A phenylalanine on one of the target's helices sat at the center of this site, touched by several side chains from the starting nanobody's CDR3. The target was a nuclear transport factor 2 family protein from Mesorhizobium. All structures and binding effects here were computed, and none was checked by experiment.

Target sequence: MDESCTWHTPGKSPIAGDYEGREATFGQFGRYGGETNGTFRADLLHVMASEDGRVVGVHRNTGERNGKRLDVLCCIVFDIKNGKVIDGREHFYDLYAWDAFWA

Starting nanobody: DVQLVESGGGLVQAGGSLRLSCAASGFTSDDYYRYWGRQAPGKGREWVSGISYSGKYKAYASSVKGRFTISRDNAKNTLYLQMNNLKPEDTALYYCVKIRMSIGGGLLSFRFKAYWGQGTQVTVSS

Here is the predicted structure of the unmutated complex.
Amino acid sequence: MDESCTWHTPGKSPIAGDYEGREATFGQFGRYGGETNGTFRADLLHVMASEDGRVVGVHRNTGERNGKRLDVLCCIVFDIKNGKVIDGREHFYDLYAWDAFWA
Amino acid sequence: DVQLVESGGGLVQAGGSLRLSCAASGFTSDDYYRYWGRQAPGKGREWVSGISYSGKYKAYASSVKGRFTISRDNAKNTLYLQMNNLKPEDTALYYCVKIRMSIGGGLLSFRFKAYWGQGTQVTVSS
């Protein structure tokens, strides 16, 4: 991750937002870990790239929080420069399930 | 090794205030996120509030928002939780947690490891 990278989490939940910089981005990831008591996992399933170098990763996100269980797929559109992620934008297969988990 | 020691708990009347502290030692360079959790009698563990390394990004559970304030002093490697307007429902063992994130693969596969303190008891009488 680049020092000035940005991250974009969609939806209407308390964790949704635009995060500027590596600290804010890793803080968002830390929130996933913290709010799930260490159970959050993001497992990379597929990587796709366009001819002009746009990269999409498909991840399976799982975890437990407040008696709820998360198991959703997420497409993350990455901008990559000099071998480092400089932007990531999450697009969930089921955004309703994502929002309900973090409610 | 990482050690987390909480202090500042006690018995307090409803409406009162307490300030919890968590001193950390054995610190590593990947301290991106710390949080306070609590466990009330007969309930599972509940995340309460978290904070980023610089303190710029803070978050609160809805049950405590507006009453609790998280902060940190990185020079002292200490995490704080200011608890105001306490309610009997806030009675719990409060513990601090440091999260270490492991990133596997090239595109952000995540694993987390949590380091836990022993906790400090907060009891709020009605």

Numbering runs sequentially along each chain, without an antibody scheme. That central phenylalanine is target F29.

## Candidate 1: S54G and I99L

Predicted affinity increased. In CDR2, G54 gave up serine's side-chain hydrogen bond to target E23 but kept the backbone bond, and binder G55 and K56 added their own. Glycine's flexibility may have let the loop settle around the carboxylate. In CDR3, L99 kept target G33 and lost G34. Both mutations were carried forward, their separate contributions unknown.

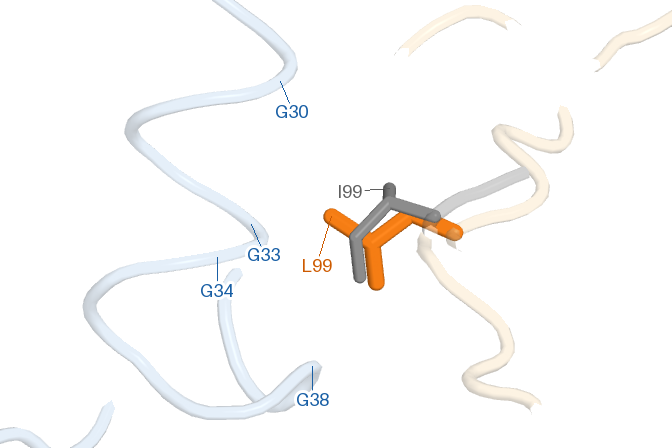
I99L near target G30, G33, G34 and G38, with the old side chain gray, the new one orange and target residues blue. Here and below, any dashes link polar atoms that lie close in one sampled model; the discussion ignores those that don't recur across predictions.

## Candidate 2: R100E and S102E

This pair was predicted to boost binding and was also kept. Neither CDR3 position touched the target steadily before or after, and binder Y32 and F112 lost packing on target F26 and F29, respectively. The contacts left the gain unexplained.

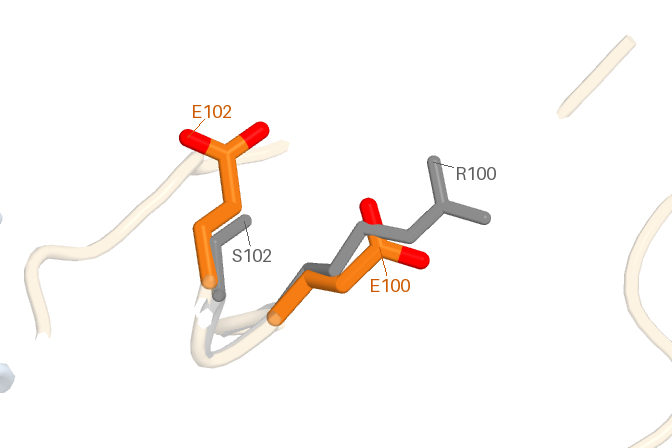
R100E and S102E, with no target residue close enough to draw.

## Candidate 3: Y32R and L107I

The predicted effect was neutral, so the best design so far stood. R32 in CDR1 only grazed target F26. In CDR3, I107 kept target L44, F78 and the backbone bond to H59 while trading V47 for V85, a similarly hydrophobic contact.

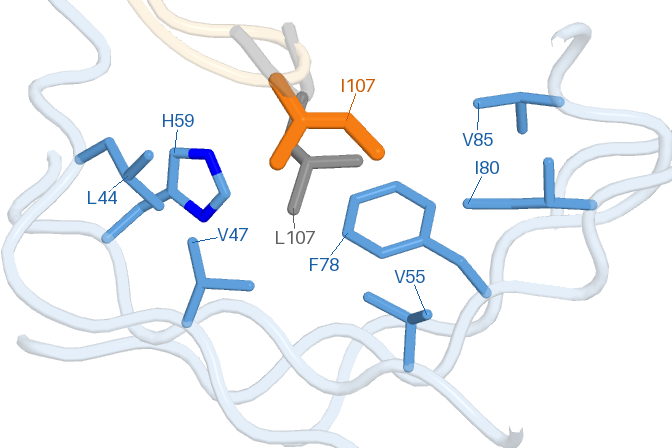
L107I among target L44, V47, H59, F78 and V85.

## Candidate 4: Y35E and G106Q

These mutations were predicted to be deleterious and were dropped. E35 in CDR1 still lay against target G34, and Q106, like the glycine, hardly reached target L44. Placing a carboxylate against the helix without a charged partner may have been costly.

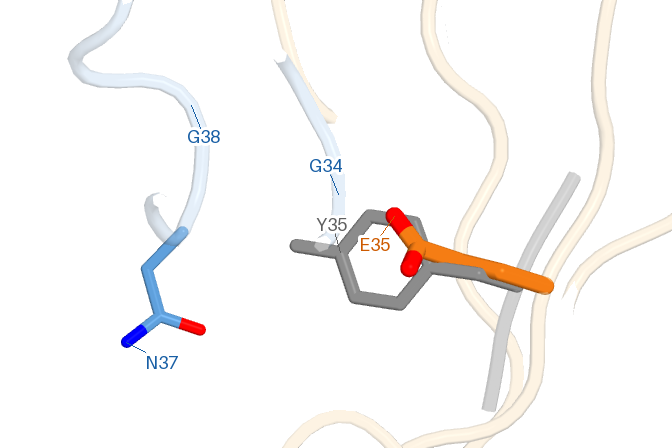
Y35E beside target G34, N37 and G38.

## Candidate 5: Y33I and L108N

Predicted affinity fell sharply, ruling this pair out. Binder Y33 had covered target G27, G30 and R31, whereas I33 reached only G30. Glycines leave a flat helix surface that suits a ring. N108 put a polar amide among target W7, F29 and F78, and binder L107 lost L44 and V47. Either mutation could have done the damage.

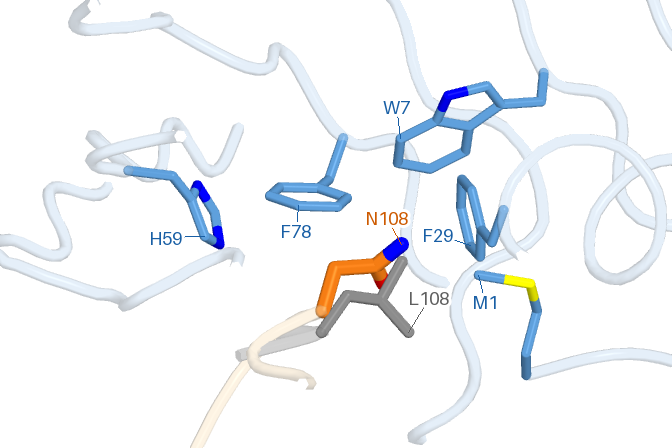
L108N near target M1, W7, F29 and F78.

## Candidate 6: K56H and F110N

The pair was predicted to diminish binding and was discarded. H56 added a hydrogen bond to target E23. N110 kept the backbone pairing with target A42 but lost the ring's packing on F29, F40 and A42, which plausibly outweighed the new bond.

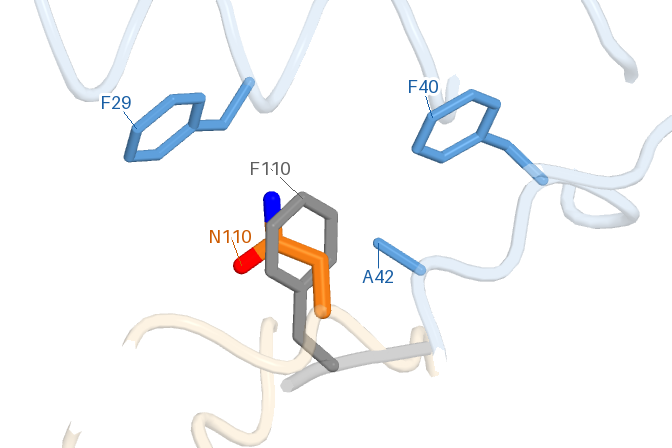
F110N beside target F29, F40 and A42.

## Candidate 7: Y53L and L107R

Predicted affinity decreased, and neither mutation was kept. L53 barely reached target E23, where tyrosine had packed. R107 lost all of leucine's steady contacts, and binder L108 came away from target M1, W7 and F29. The hydrophobic pocket probably could not accommodate the charge.

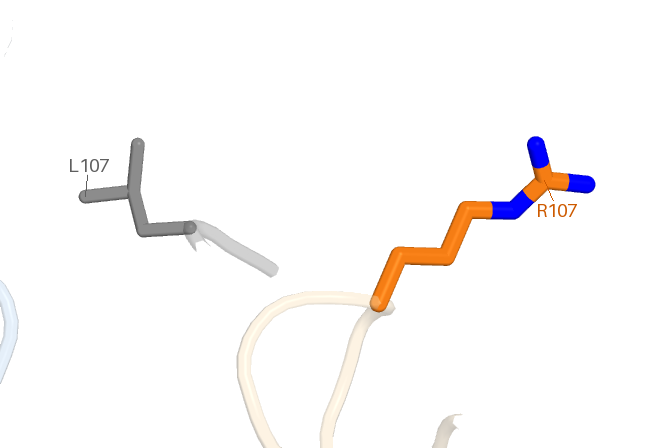
L107R with the old binder laid onto the new pose and no target residue close enough to draw.

## Candidate 8: Y35H and Y53D

Predicted binding was essentially unchanged, so neither was adopted. H35 preserved the packing on target G34. D53 formed a salt bridge with target R22 but also sat near the negative E23, so attraction and repulsion may have canceled.

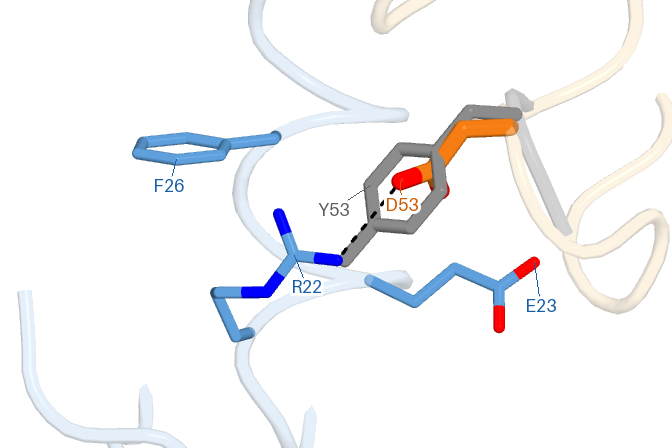
Y53D near target R22, E23 and F26.

## Candidate 9: Y57N and L107Y

This combination was predicted to be deleterious and was set aside. Binder Y57 had packed on target Y19, G27 and R31 and hydrogen-bonded to Q28, while N57 merely brushed A24. Y107 kept leucine's contacts and added target V55 and I80. That made the lost CDR2 ring the likelier cause, though crowding at 107 remained possible.

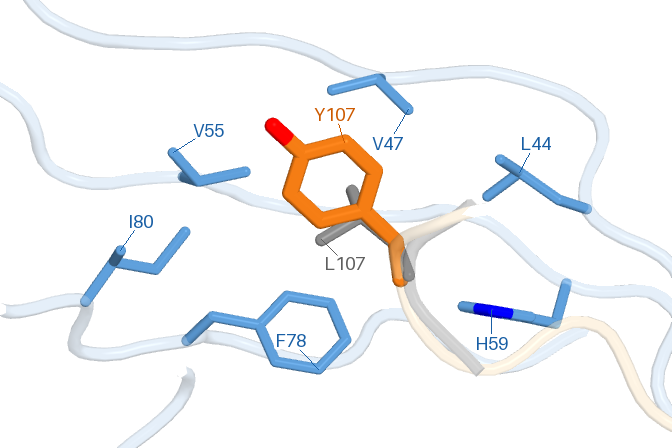
L107Y among target L44, V47, V55, F78 and I80.

## Candidate 10: Y53M and S109L

These were predicted to be neutral and were not retained. M53 packed on target F26 instead of E23. L109 replaced serine's hydrogen bonds to the backbone of target A42 and L44 with packing on D43, apparently an even trade.

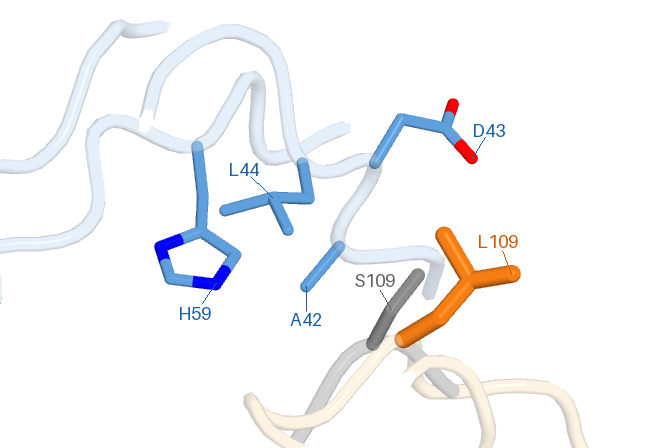
S109L beside target A42, D43 and L44.

## Candidate 11: Y33R and F112L

Predicted affinity dropped steeply, and the pair was rejected. The complex could not be modeled reliably, so the new contacts were unknown. Binder Y33 had covered target G27, G30 and R31, and F112 had covered G30, G33 and F40. Removing both rings may have left the glycine-rich face too poorly covered.

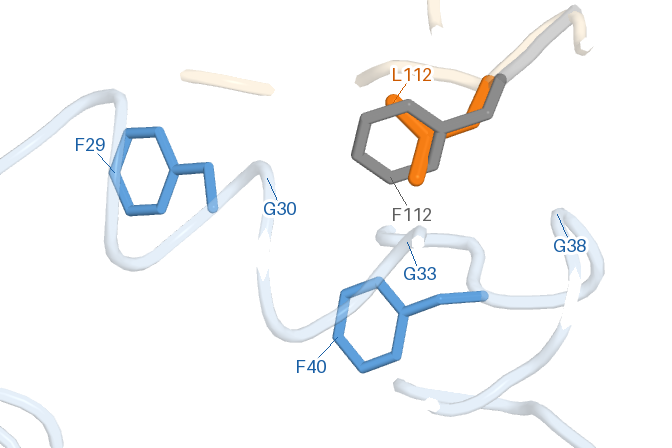
F112L with target F29, G30, G33, G38 and F40.

## Candidate 12: G54S and S109T

Binding was predicted to diminish, so G54 and S109 stayed. Restoring S54 recovered its side-chain bond to target E23, but the backbone bonds from binder G55 and K56 vanished, supporting the idea that glycine shaped this loop. T109 also lost the bond to target A42 while keeping L44, so the blame could be shared.

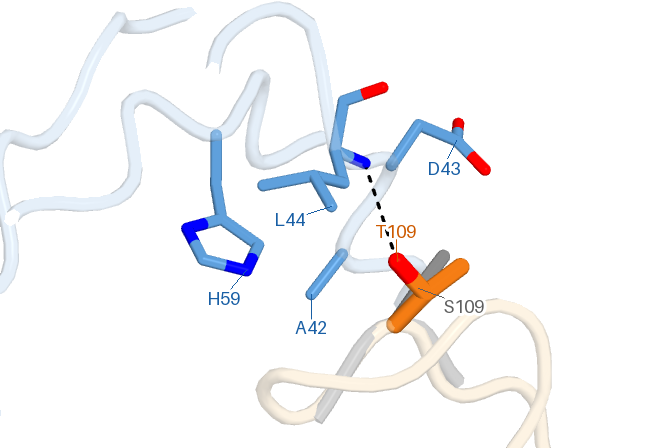
S109T beside target A42, D43 and L44.

## Candidate 13: Y53F and S109A

Predicted affinity held level, and the best design so far stayed. F53 packed on target E23 as tyrosine had. A109 could not make serine's bonds to target A42 and L44, suggesting that neither hydroxyl was essential.

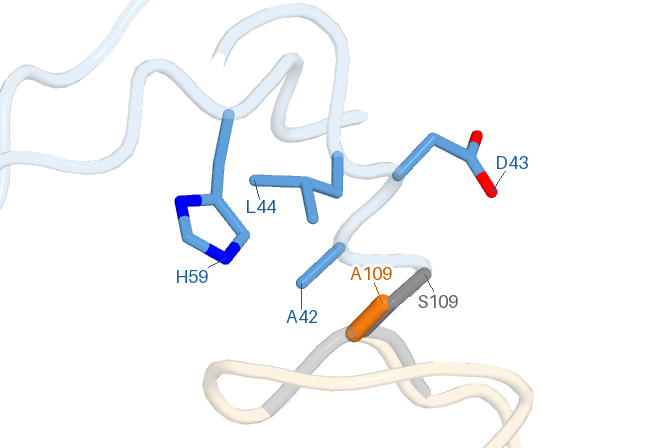
S109A near target A42, L44 and H59.

## Candidate 14: L108F and F110K

The pair was predicted to be beneficial and became the best design so far. F108 kept target M1, W7 and F29 and added F78 and V85, apparently filling the pocket better. K110 lost target F40 but kept the backbone pairing with A42 and packed on target F29, Y32 and A42. Lysine's long aliphatic stem could plausibly stand in for the ring where the short asparagine had not.

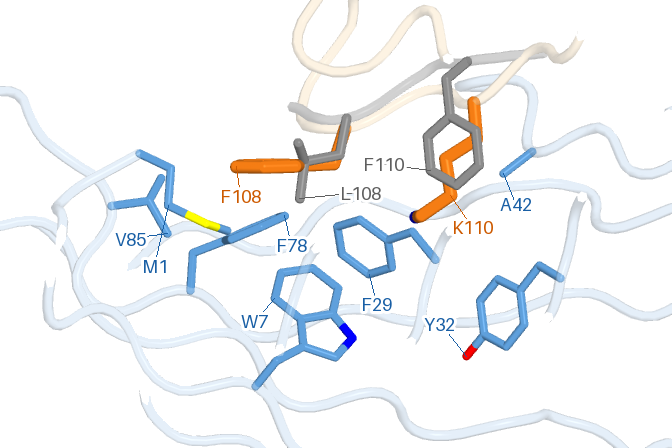
L108F and F110K among target W7, F29, Y32, A42, F78 and V85.

## Candidate 15: K56A and F108L

Predicted affinity decreased, so K56 and F108 remained. A56 kept the backbone bond to target E23. L108 no longer reached target V85, and binder Y35 lost its hydrogen bond to target N37. This fitted a preference for the larger ring at 108, although K56A could have contributed.

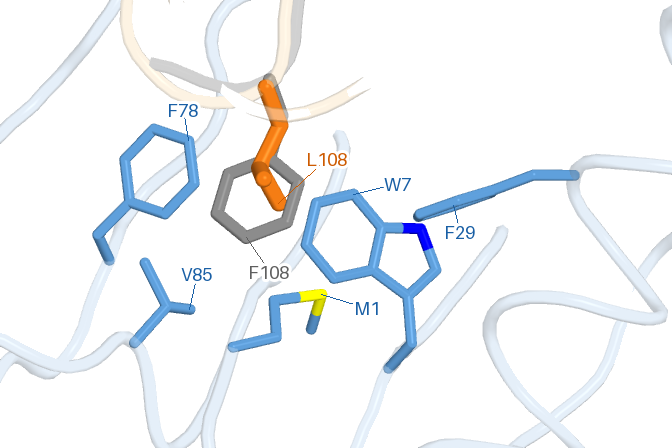
F108L among target W7, F29, F78 and V85.

## Candidate 16: K56A and L107I

These mutations were predicted to diminish binding and were dropped. A56 again held target E23, but I107 lost V47, V55, F78 and the backbone bond to H59, only skimming I80 and V85. Isoleucine had been tolerated beside L108 in candidate 3, so its branching may have fitted less well beside F108. A cost from K56A was again possible.

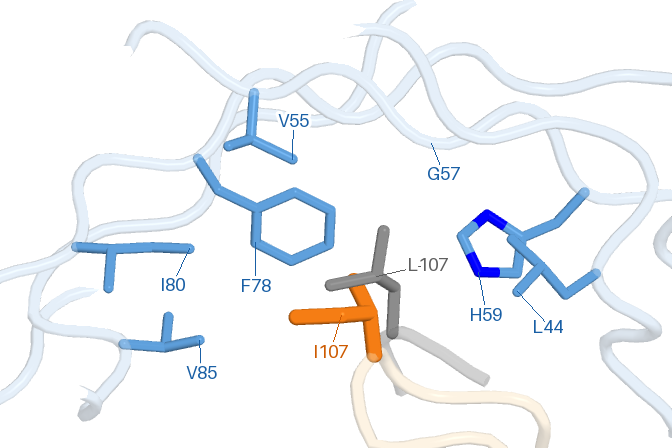
L107I near target V55, H59, F78, I80 and V85.

## The resulting design

Candidate 14 was the best overall, carrying S54G, I99L, R100E, S102E, L108F and F110K. Its predicted affinity was far higher than the starting nanobody's, with moderate confidence in the modeled interface.

Final nanobody: DVQLVESGGGLVQAGGSLRLSCAASGFTSDDYYRYWGRQAPGKGREWVSGISYGGKYKAYASSVKGRFTISRDNAKNTLYLQMNNLKPEDTALYYCVKLEMEIGGGLFSKRFKAYWGQGTQVTVSS

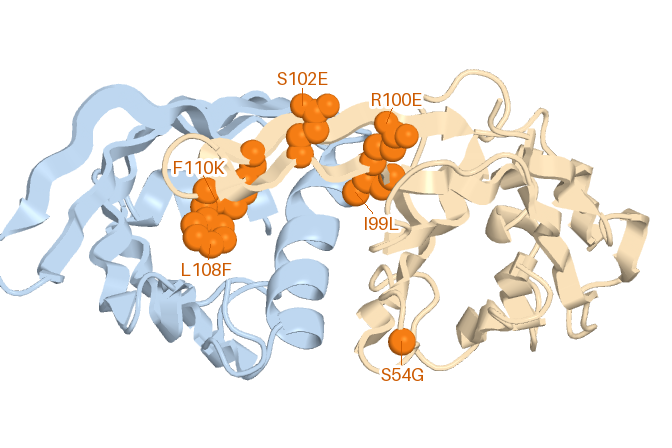
The final complex, with the target pale blue, the binder pale orange and side chains that differ from the start as orange spheres.

Since mutations always came in pairs, preferences at single positions were inferences. The predictions favored leucine at binder 107 and phenylalanine at 108, filling the hydrophobic pocket lined by target W7, F29, V47, V55, F78 and V85. Beside it, they favored a side chain at 110 long enough to pack on target F29 while its backbone paired with A42.

Along the target's helical surface, they favored aromatic rings at binder 33, 57 and 112, a ring at 35, and glycine at 54 so that the CDR2 backbone could engage target E23. Binder 53 and 109 were more forgiving. The changes to avoid were a charge at 107, a short polar side chain at 108 or 110, and loss of the rings covering the glycine-rich helix.